# An antibody Fv against CI protein

The antibody covers a mostly helical patch of CI protein, where acidic and basic side chains sit among leucines beside a short loop.

Target sequence: MRTETIGDRIRARRKELHLTQKELAAKVGVSNVAISQWEKDETAPKGDNLLKLTDALGCNPIYILHGED

Starting Fv: VH: QVQLVESGGGVVQPGRSLRLSCAASGFTFGSHFMHWVRQAPGKGLEWVAVISPLGLLKYSVDSVKGRFTISRDNSKNTLFLQMNSLRAEDTAVYYCAKSLSPSGWSGAMDVWGQGTTVTVSS VL: QSVLTQPPSVSAAPGQKVTISCSGSSSNIGRSYVSWYQQLPGTAPKLLIYDNSKRPSGIPDRFSGSKSGTSTTLGITGLQTGDEADYYCGTWLRSPRIYVFGGGTKLTVL

Folding the sequences together gives this model.
């Protein structure tokens, strides 16, 4: 059984908001590749990128990082 | 003390524009979702729009989409509502309100301003 | 027609108890936290209850909230003439992502 990851939560929130990876990237001010890497858990959002990402997704940074609210 | 003060209301003809402002003090403005809510004369509350703390997420009620834009300037602790193509049915008192929780989706609106009146008539 | 249905009015005498209902659906009240707001005549709304049953600081415990399934209820005990106001429930819709208020209930204290 697979535990939900940071990438899983990002993708789920993005899809709930009906955003493409490109649209989310534009909102956050990062490349499409950065969004793809985050959703695949190849890298993690940090610092200002984490704040902008969670603002664009309308959720708490703690939720994205840990799955708890 | 937390305080929200709206301004910019007035009497305008249909098709014209107004910009409402909401000055915030007594809390960390840039950490909260902010809302606009309106109330037509003798009617109930109608939620209009919300904006996230950094302004990257905005939603509004369908009746105002394409006409109203919510925005904020966190350096000035000010929330805005740009209202274009105004209609008679937009006549209302407009309130700004802050979310109870600093981040994430707002739930409750715990502090409200006293409102500013917009009248759209010929 | 409001998504959230409230009775248009309720009344009771000072000192009595009243309840105000707010009926929704599994897509709103059934899955979202509910808040209640009081609007005294000529004033801005004020938060009374959040997260279904919690009171903000400064709200006396004679105000209570509860939720069962797709319905929520505001309870007010020890009614005072100063409680005469309009009362609104509110919650998020999931699709579309908007906030909605009930139609409002006018409480008259006789």
């Amino acid at each position: 059984m697979r535990t939900e990851t940071i990438g899983d939560r990002i993708r789920a929130r993005r899809k709930e908001l009906h955003l493409t990876q490109k649209e989310l990237a534009a909102k956050v001010g990062v490349s499409n590749v950065a969004i793809s890497q985050w959703e695949k858990d190849e890298t993690a959002p940090k610092g200002d990128n984490l704040l902008k990402l969670t603002d664009a997704l309308g959720c708490n940074p703690i939720y994205i990082l840990h799955g708890e609210d | 003390q937390v305080q929200l003060v709206e301004s910019g209301g007035g009497v305008v003809q249909p098709g014209r524009s107004l910009r409402l402002s909401c000055a915030a003090s007594g809390f960390t403005f840039g950490s909260h979702f902010m809302h606009w809510v309106r109330q037509a004369p003798g009617k109930g509350l109608e939620w209009v729009a919300v904006i996230s703390p950094l302004g990257l997420l905005k939603y509004s009620v369908d009746s105002v989409k394409g006409r109203f834009t919510i925005s904020r300037d966190n350096s000035k602790n000010t929330l805005f509502l740009q209202m274009n193509s105004l209609r008679a049915e937009d006549t209302a008192v407009y309130y700004c309100a802050k979310s109870l929780s600093p981040s994430g989706w707002s739930g409750a609106m715990d502090v409200w301003g006293q409102g500013t009146t917009v009248t759209v008539s010929s | 027609q409001s998504v959230l249905t409230q009775p248009p009015s309720v009344s009771a005498a000072p000192g009595q108890k009243v309840t105000i209902s707010c009926s929704g659906s599994s897509s709103n009240i059934g899955r979202s936290y509910v808040s209640w707001y009081q609007q005294l005549p000529g004033t801005a709304p004020k938060l009374l209850i959040y997260d279904n049953s919690k009171r903000p600081s400064g709200i006396p415990d004679r105000f209570s909230g509860s939720k069962s399934g797709t319905s929520t209820t505001l309870g007010i005990t020890g009614l005072q003439t100063g409680d005469e106001a309009d009362y609104y429930c509110g919650t998020w819709l999931r699709s579309p992502r908007i906030y909605v208020f009930g139609g409002g209930t006018k409480l008259t204290v006789l």

All structures and changes in binding described here are computed, and none has been measured. Numbering runs sequentially along each chain and follows no antibody scheme.

At the start, CDR-H2 surrounds target Asp55, hydrogen bonding to it through heavy-chain Ser52 and through backbone contacts at heavy-chain Leu54, Gly55 and Leu56. Heavy-chain Phe33 rests on target Gly58, while light-chain Arg94 and Arg97 form salt bridges with target Glu16.

## CDR-H3 beside the target loop

The first candidate changes heavy-chain serine 103 to leucine and light-chain asparagine 28 to lysine. The serine grazes target Asn60, and the asparagine makes no lasting contact. Under this variant, interaction with the target is predicted to be favoured, and it becomes the parent, the design on which further substitutions are made. Leu103 lightly touches target Pro61 as well as Asn60, Lys28 stays free, and light-chain Arg97 no longer sits near the like charge of target Arg13. Extra nonpolar contact may help, but neither substitution is tested alone.

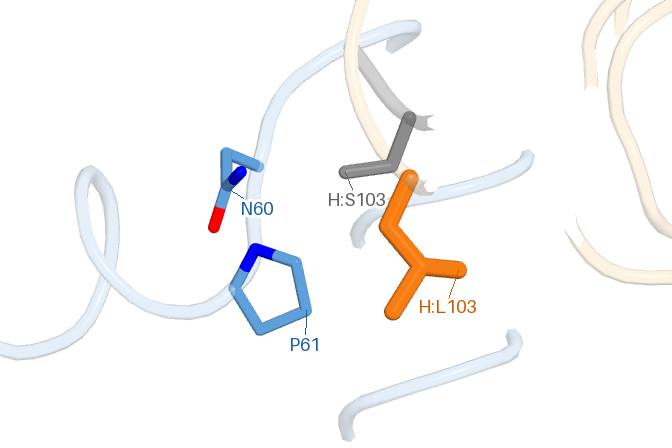
Heavy-chain serine 103 to leucine beside target Asn60 and Pro61, with the old side chain gray, the new one orange and target residues blue. Each close-up shows one of several predicted models, with close polar atoms joined by dashes; the discussion ignores those that don't recur across predictions.

## Around target Asp55 and Glu16

Next, heavy-chain serine 52 and leucine 56 both change to arginine. Ser52 hydrogen bonds to target Asp55, while Leu56 lies against target Lys52, Asp55 and Ala56 and makes backbone hydrogen bonds with Lys27 and Asp55. Predicted affinity is greatly diminished versus the parent. No reliable bound arrangement emerges, perhaps because two long, positive side chains crowd a site flanked by lysines.

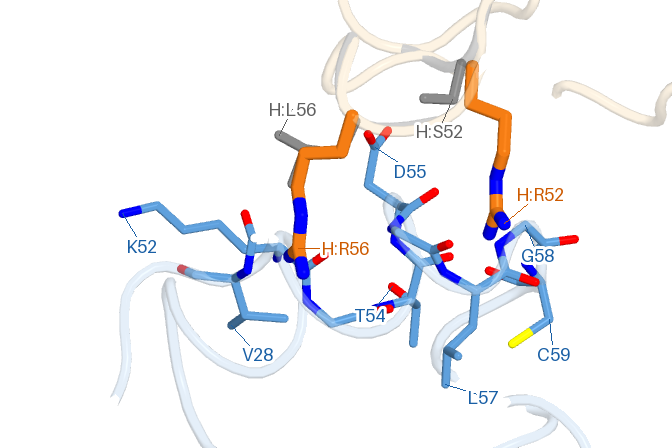
Heavy-chain serine 52 and leucine 56 to arginine, laid onto the parent's pose near target Lys27, Lys52, Asp55 and Ala56.

Another candidate changes heavy-chain phenylalanine 33 to tyrosine and proline 53 to asparagine. The ring rests on target Gly58, and the proline brushes target Asp55. As modelled, the pair appears to impair binding severely. The Fv cannot be placed with confidence; the added hydroxyl may fit poorly, or CDR-H2 may need proline's rigidity.

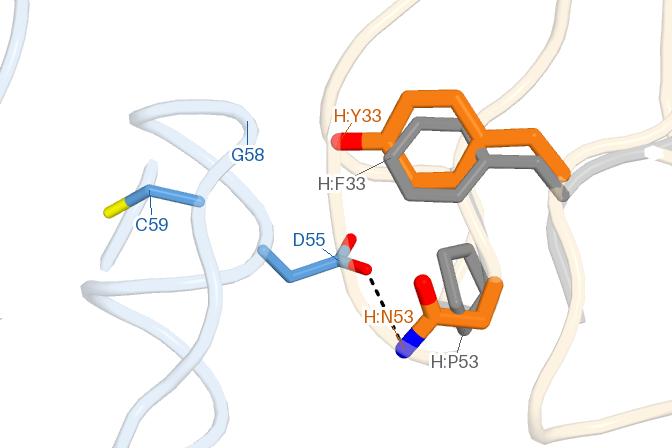
Heavy-chain phenylalanine 33 to tyrosine and proline 53 to asparagine, with target Asp55, Gly58 and Cys59.

Heavy-chain proline 53 to glycine comes with light-chain arginine 94 to serine. The proline skims target Asp55, and the arginine pairs with target Glu16 while lying near Arg13. For predicted binding, the combination is highly detrimental. The pose is uncertain, and a looser loop or a missing salt bridge could each be responsible.

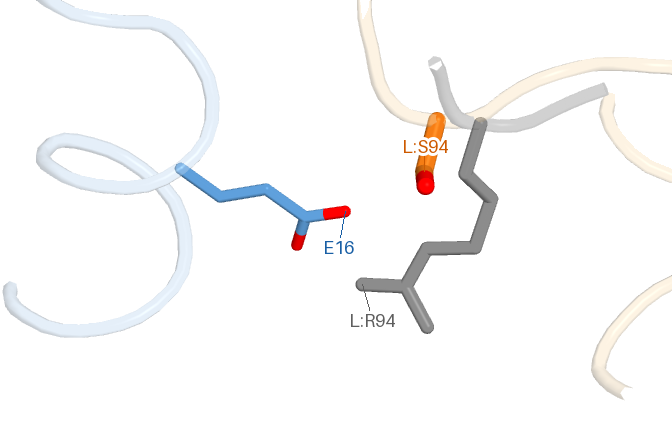
Light-chain arginine 94 to serine, with target Glu16.

Heavy-chain phenylalanine 33 to arginine, made alone, replaces the ring over target Gly58. The binder bearing it is expected to engage the target far less tightly than the parent does. It finds no dependable pose, which suggests that this spot tolerates a long, charged side chain poorly.

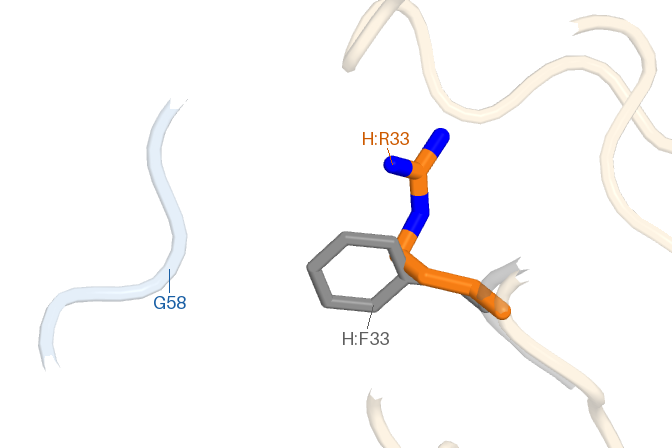
Heavy-chain phenylalanine 33 to arginine, with target Gly58.

Heavy-chain serine 52 to glutamate and tyrosine 59 to glycine replace a hydrogen-bond partner of target Asp55 and a ring that just reaches target Leu17. Under this variant, interaction is predicted to be strongly disfavoured. No convincing complex forms. Repulsion between glutamate and the target's aspartate is plausible, though losing the tyrosine may also matter.

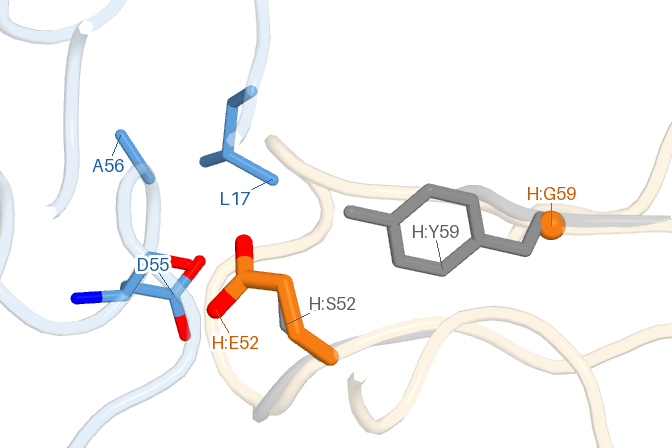
Heavy-chain serine 52 to glutamate and tyrosine 59 to glycine, laid onto the parent's pose with target Leu17, Asp55 and Ala56.

Heavy-chain glycine 104 to alanine is paired with light-chain arginine 94 to asparagine. The glycine grazes target Asn60, and the arginine bridges to target Glu16. Computed affinity is diminished versus the parent. Ala104 keeps the faint contact, whereas Asn94 holds nothing steadily, so the lost salt bridge is the likelier cause, although it is not isolated.

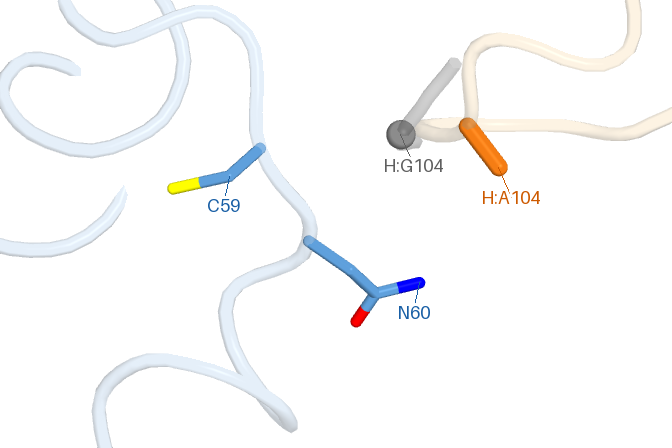
Heavy-chain glycine 104 to alanine, with target Cys59 and Asn60.

## Over target Gly58 and Cys59

Heavy-chain phenylalanine 33 to leucine exchanges the ring on target Gly58 for a branched side chain. In the model, this appears to enhance binding, and the candidate becomes the parent. Leu33 has no persistent target contact, but heavy-chain Trp105 now lies against target Cys59. A smaller nonpolar neighbour may give the tryptophan room to settle.

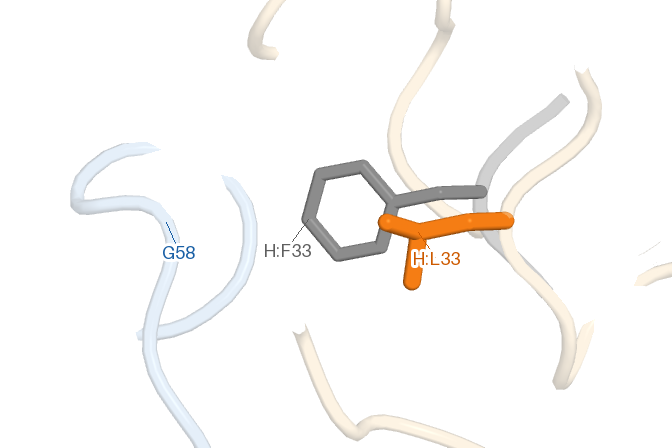
Heavy-chain phenylalanine 33 to leucine, with target Gly58.

The next candidate changes heavy-chain serine 31 to leucine and tryptophan 105 to asparagine. Ser31 has no regular partner, while Trp105 covers target Gly58 and Cys59. For binding, the pair is predicted to be very detrimental. Leu31 remains free, and Asn105 hydrogen bonds to the backbone of target Gly58, probably a poor exchange for the broad indole surface.

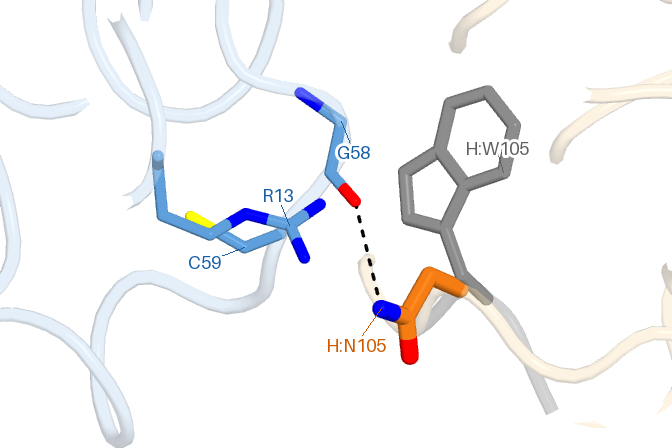
Heavy-chain tryptophan 105 to asparagine, with target Arg13, Gly58 and Cys59.

Heavy-chain tryptophan 105 to asparagine is then made alone, at the same contact with target Gly58 and Cys59. This binder is predicted to engage far less tightly than the parent. Asn105 hydrogen bonds to target Asp69, and heavy-chain Leu57, Tyr59 and Leu103 gain packing on target Ala56, Leu17 and Asn60, respectively. However, heavy-chain Leu54 loses target Leu51, and heavy-chain Gly55 loses its backbone bond to Asp55. The new contacts apparently cannot replace the indole.

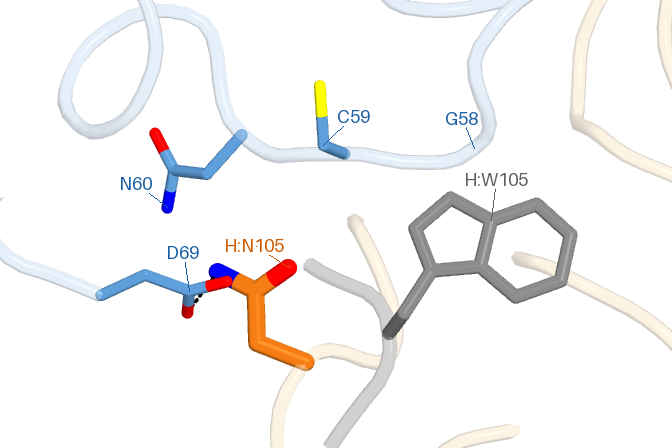
Heavy-chain tryptophan 105 to asparagine, with target Gly58, Cys59, Asn60 and Asp69.

Heavy-chain tryptophan 105 to asparagine now comes with light-chain tyrosine 33 to serine. The tryptophan lies on the target loop, and the tyrosine has no stable contact. Under this variant, modelled interaction is heavily disfavoured. Neither new residue holds the target, and heavy-chain Leu103 trades target Pro61 for Asn60. Losing the tryptophan is probably explanation enough.

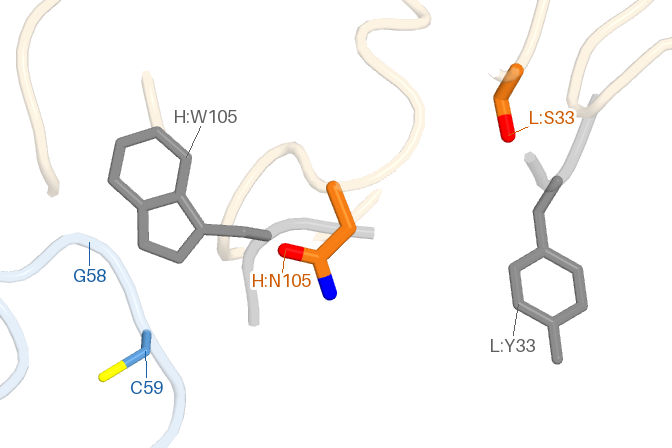
Heavy-chain tryptophan 105 to asparagine and light-chain tyrosine 33 to serine, with target Gly58 and Cys59.

## The light-chain edge and the heavy-chain loops

Light-chain tyrosine 33 to serine is next combined with light-chain arginine 97 to glycine. Tyr33 has no steady partner, and in this parent Arg97 sits near target Arg13. Predicted affinity is improved, and both substitutions pass into the new parent. Neither new residue makes a lasting contact. Relief of charge repulsion may contribute, but light-chain Arg94 now approaches target Arg13, so the contacts explain the gain only partly.

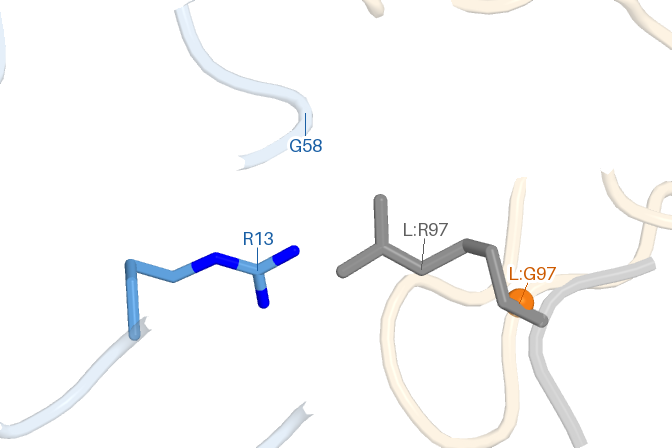
Light-chain arginine 97 to glycine, with target Arg13 and Gly58.

Heavy-chain leucine 33 to phenylalanine returns the starting residue to a position that currently has no steady target contact. The modelled reversion appears to impair binding greatly. Phe33 regains target Gly58 while heavy-chain Trp105 loses it, supporting the idea that the two rings compete for one surface.

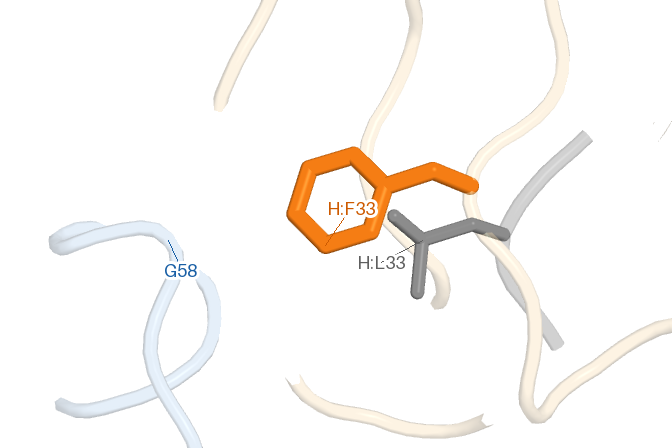
Heavy-chain leucine 33 to phenylalanine, with target Gly58.

Heavy-chain serine 101 to lysine alters a CDR-H3 residue with no consistent target contact. For predicted binding, it is about neutral, and the parent is kept. The lysine also finds no partner, so its charge presumably stays clear of the interface.

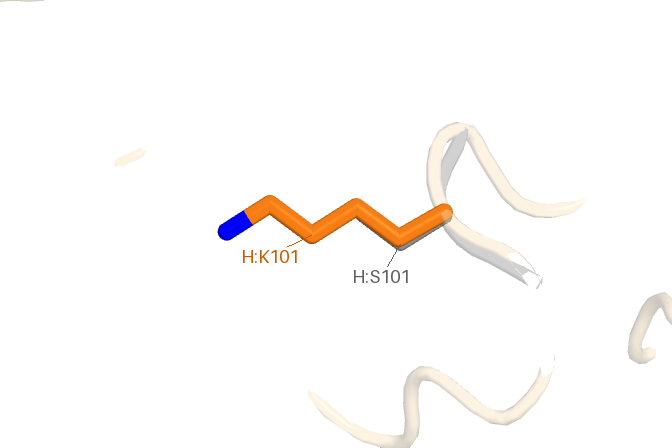
Heavy-chain serine 101 to lysine, with no target residue close enough to draw.

Heavy-chain leucine 56 to arginine and tryptophan 105 to aspartate change the side chains lying on target Lys52, Asp55 and Ala56 and on target Gly58 and Cys59, respectively. The binder bearing both is expected to engage far less tightly than the parent. Its placement is unreliable, plausibly because two hydrophobic contacts become charged at once.

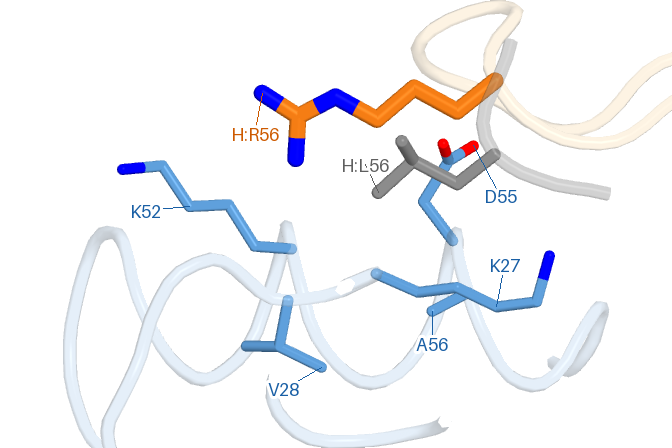
Heavy-chain leucine 56 to arginine, with target Lys27, Lys52, Asp55 and Ala56.

Heavy-chain tryptophan 105 to leucine and light-chain arginine 94 to glutamine replace the indole on the target loop and the arginine that leans on target Arg13 and pairs with Glu16. Under this variant, interaction is predicted to be strongly disfavoured. The pose shifts: Leu105 only brushes target Arg13 and Glu68, and Gln94 meets target His18. Light-chain Pro96 gains target Leu17, while heavy-chain Leu54 leaves target Lys52. Removing two anchors together probably lets the Fv slide.

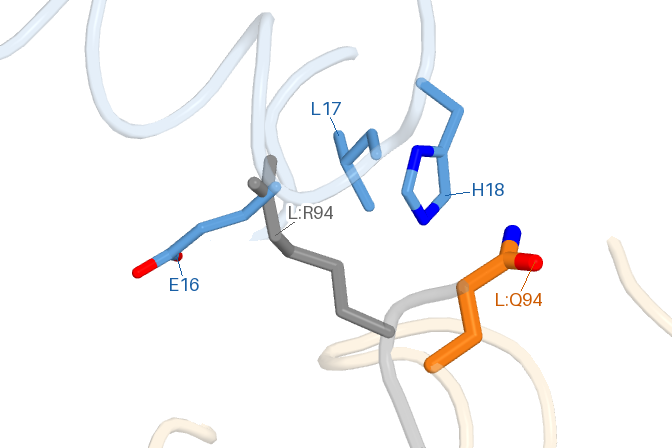
Light-chain arginine 94 to glutamine, with the parent laid onto the new pose near target Glu16, Leu17 and His18.

## The whole interface

The best design carries heavy-chain Leu33 and Leu103 with light-chain Lys28, Ser33 and Gly97. It is predicted to bind far better than the starting Fv, and its interface is modelled with confidence.

Final Fv: VH: QVQLVESGGGVVQPGRSLRLSCAASGFTFGSHLMHWVRQAPGKGLEWVAVISPLGLLKYSVDSVKGRFTISRDNSKNTLFLQMNSLRAEDTAVYYCAKSLSPLGWSGAMDVWGQGTTVTVSS VL: QSVLTQPPSVSAAPGQKVTISCSGSSSKIGRSSVSWYQQLPGTAPKLLIYDNSKRPSGIPDRFSGSKSGTSTTLGITGLQTGDEADYYCGTWLRSPGIYVFGGGTKLTVL

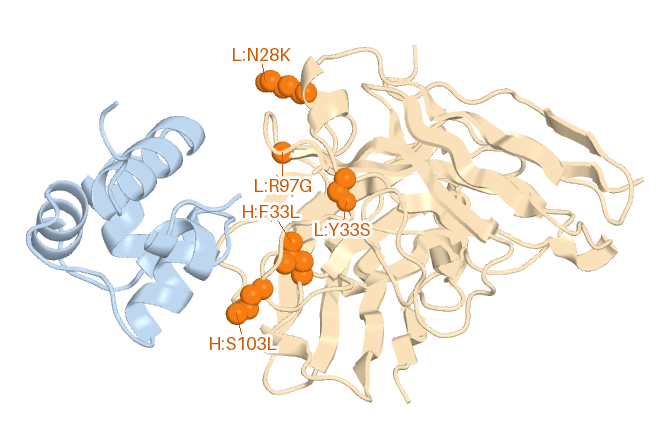
The final complex, with the target pale blue, the binder pale orange and side chains that differ from the start as orange spheres.

The predictions favour three anchors. CDR-H2 holds target Asp55 through a small hydrogen-bonding residue, heavy-chain Ser52, and through backbone bonds, while heavy-chain Leu54, Leu56 and Leu57 supply nonpolar packing. Heavy-chain Trp105 lays a broad aromatic face over target Gly58 and Cys59, and does best with leucine at heavy-chain position 33; nearby, heavy-chain Leu103 rests on target Pro61. Light-chain Arg94 offers a positive charge to target Glu16, though its contribution is never tested alone.

The predictions disfavour an aromatic ring or arginine at heavy-chain position 33, and smaller replacements for heavy-chain Trp105. On the less direct evidence of paired substitutions, they also argue against charges at heavy-chain positions 52 and 56, the loss of heavy-chain Pro53, and a second light-chain arginine near target Arg13.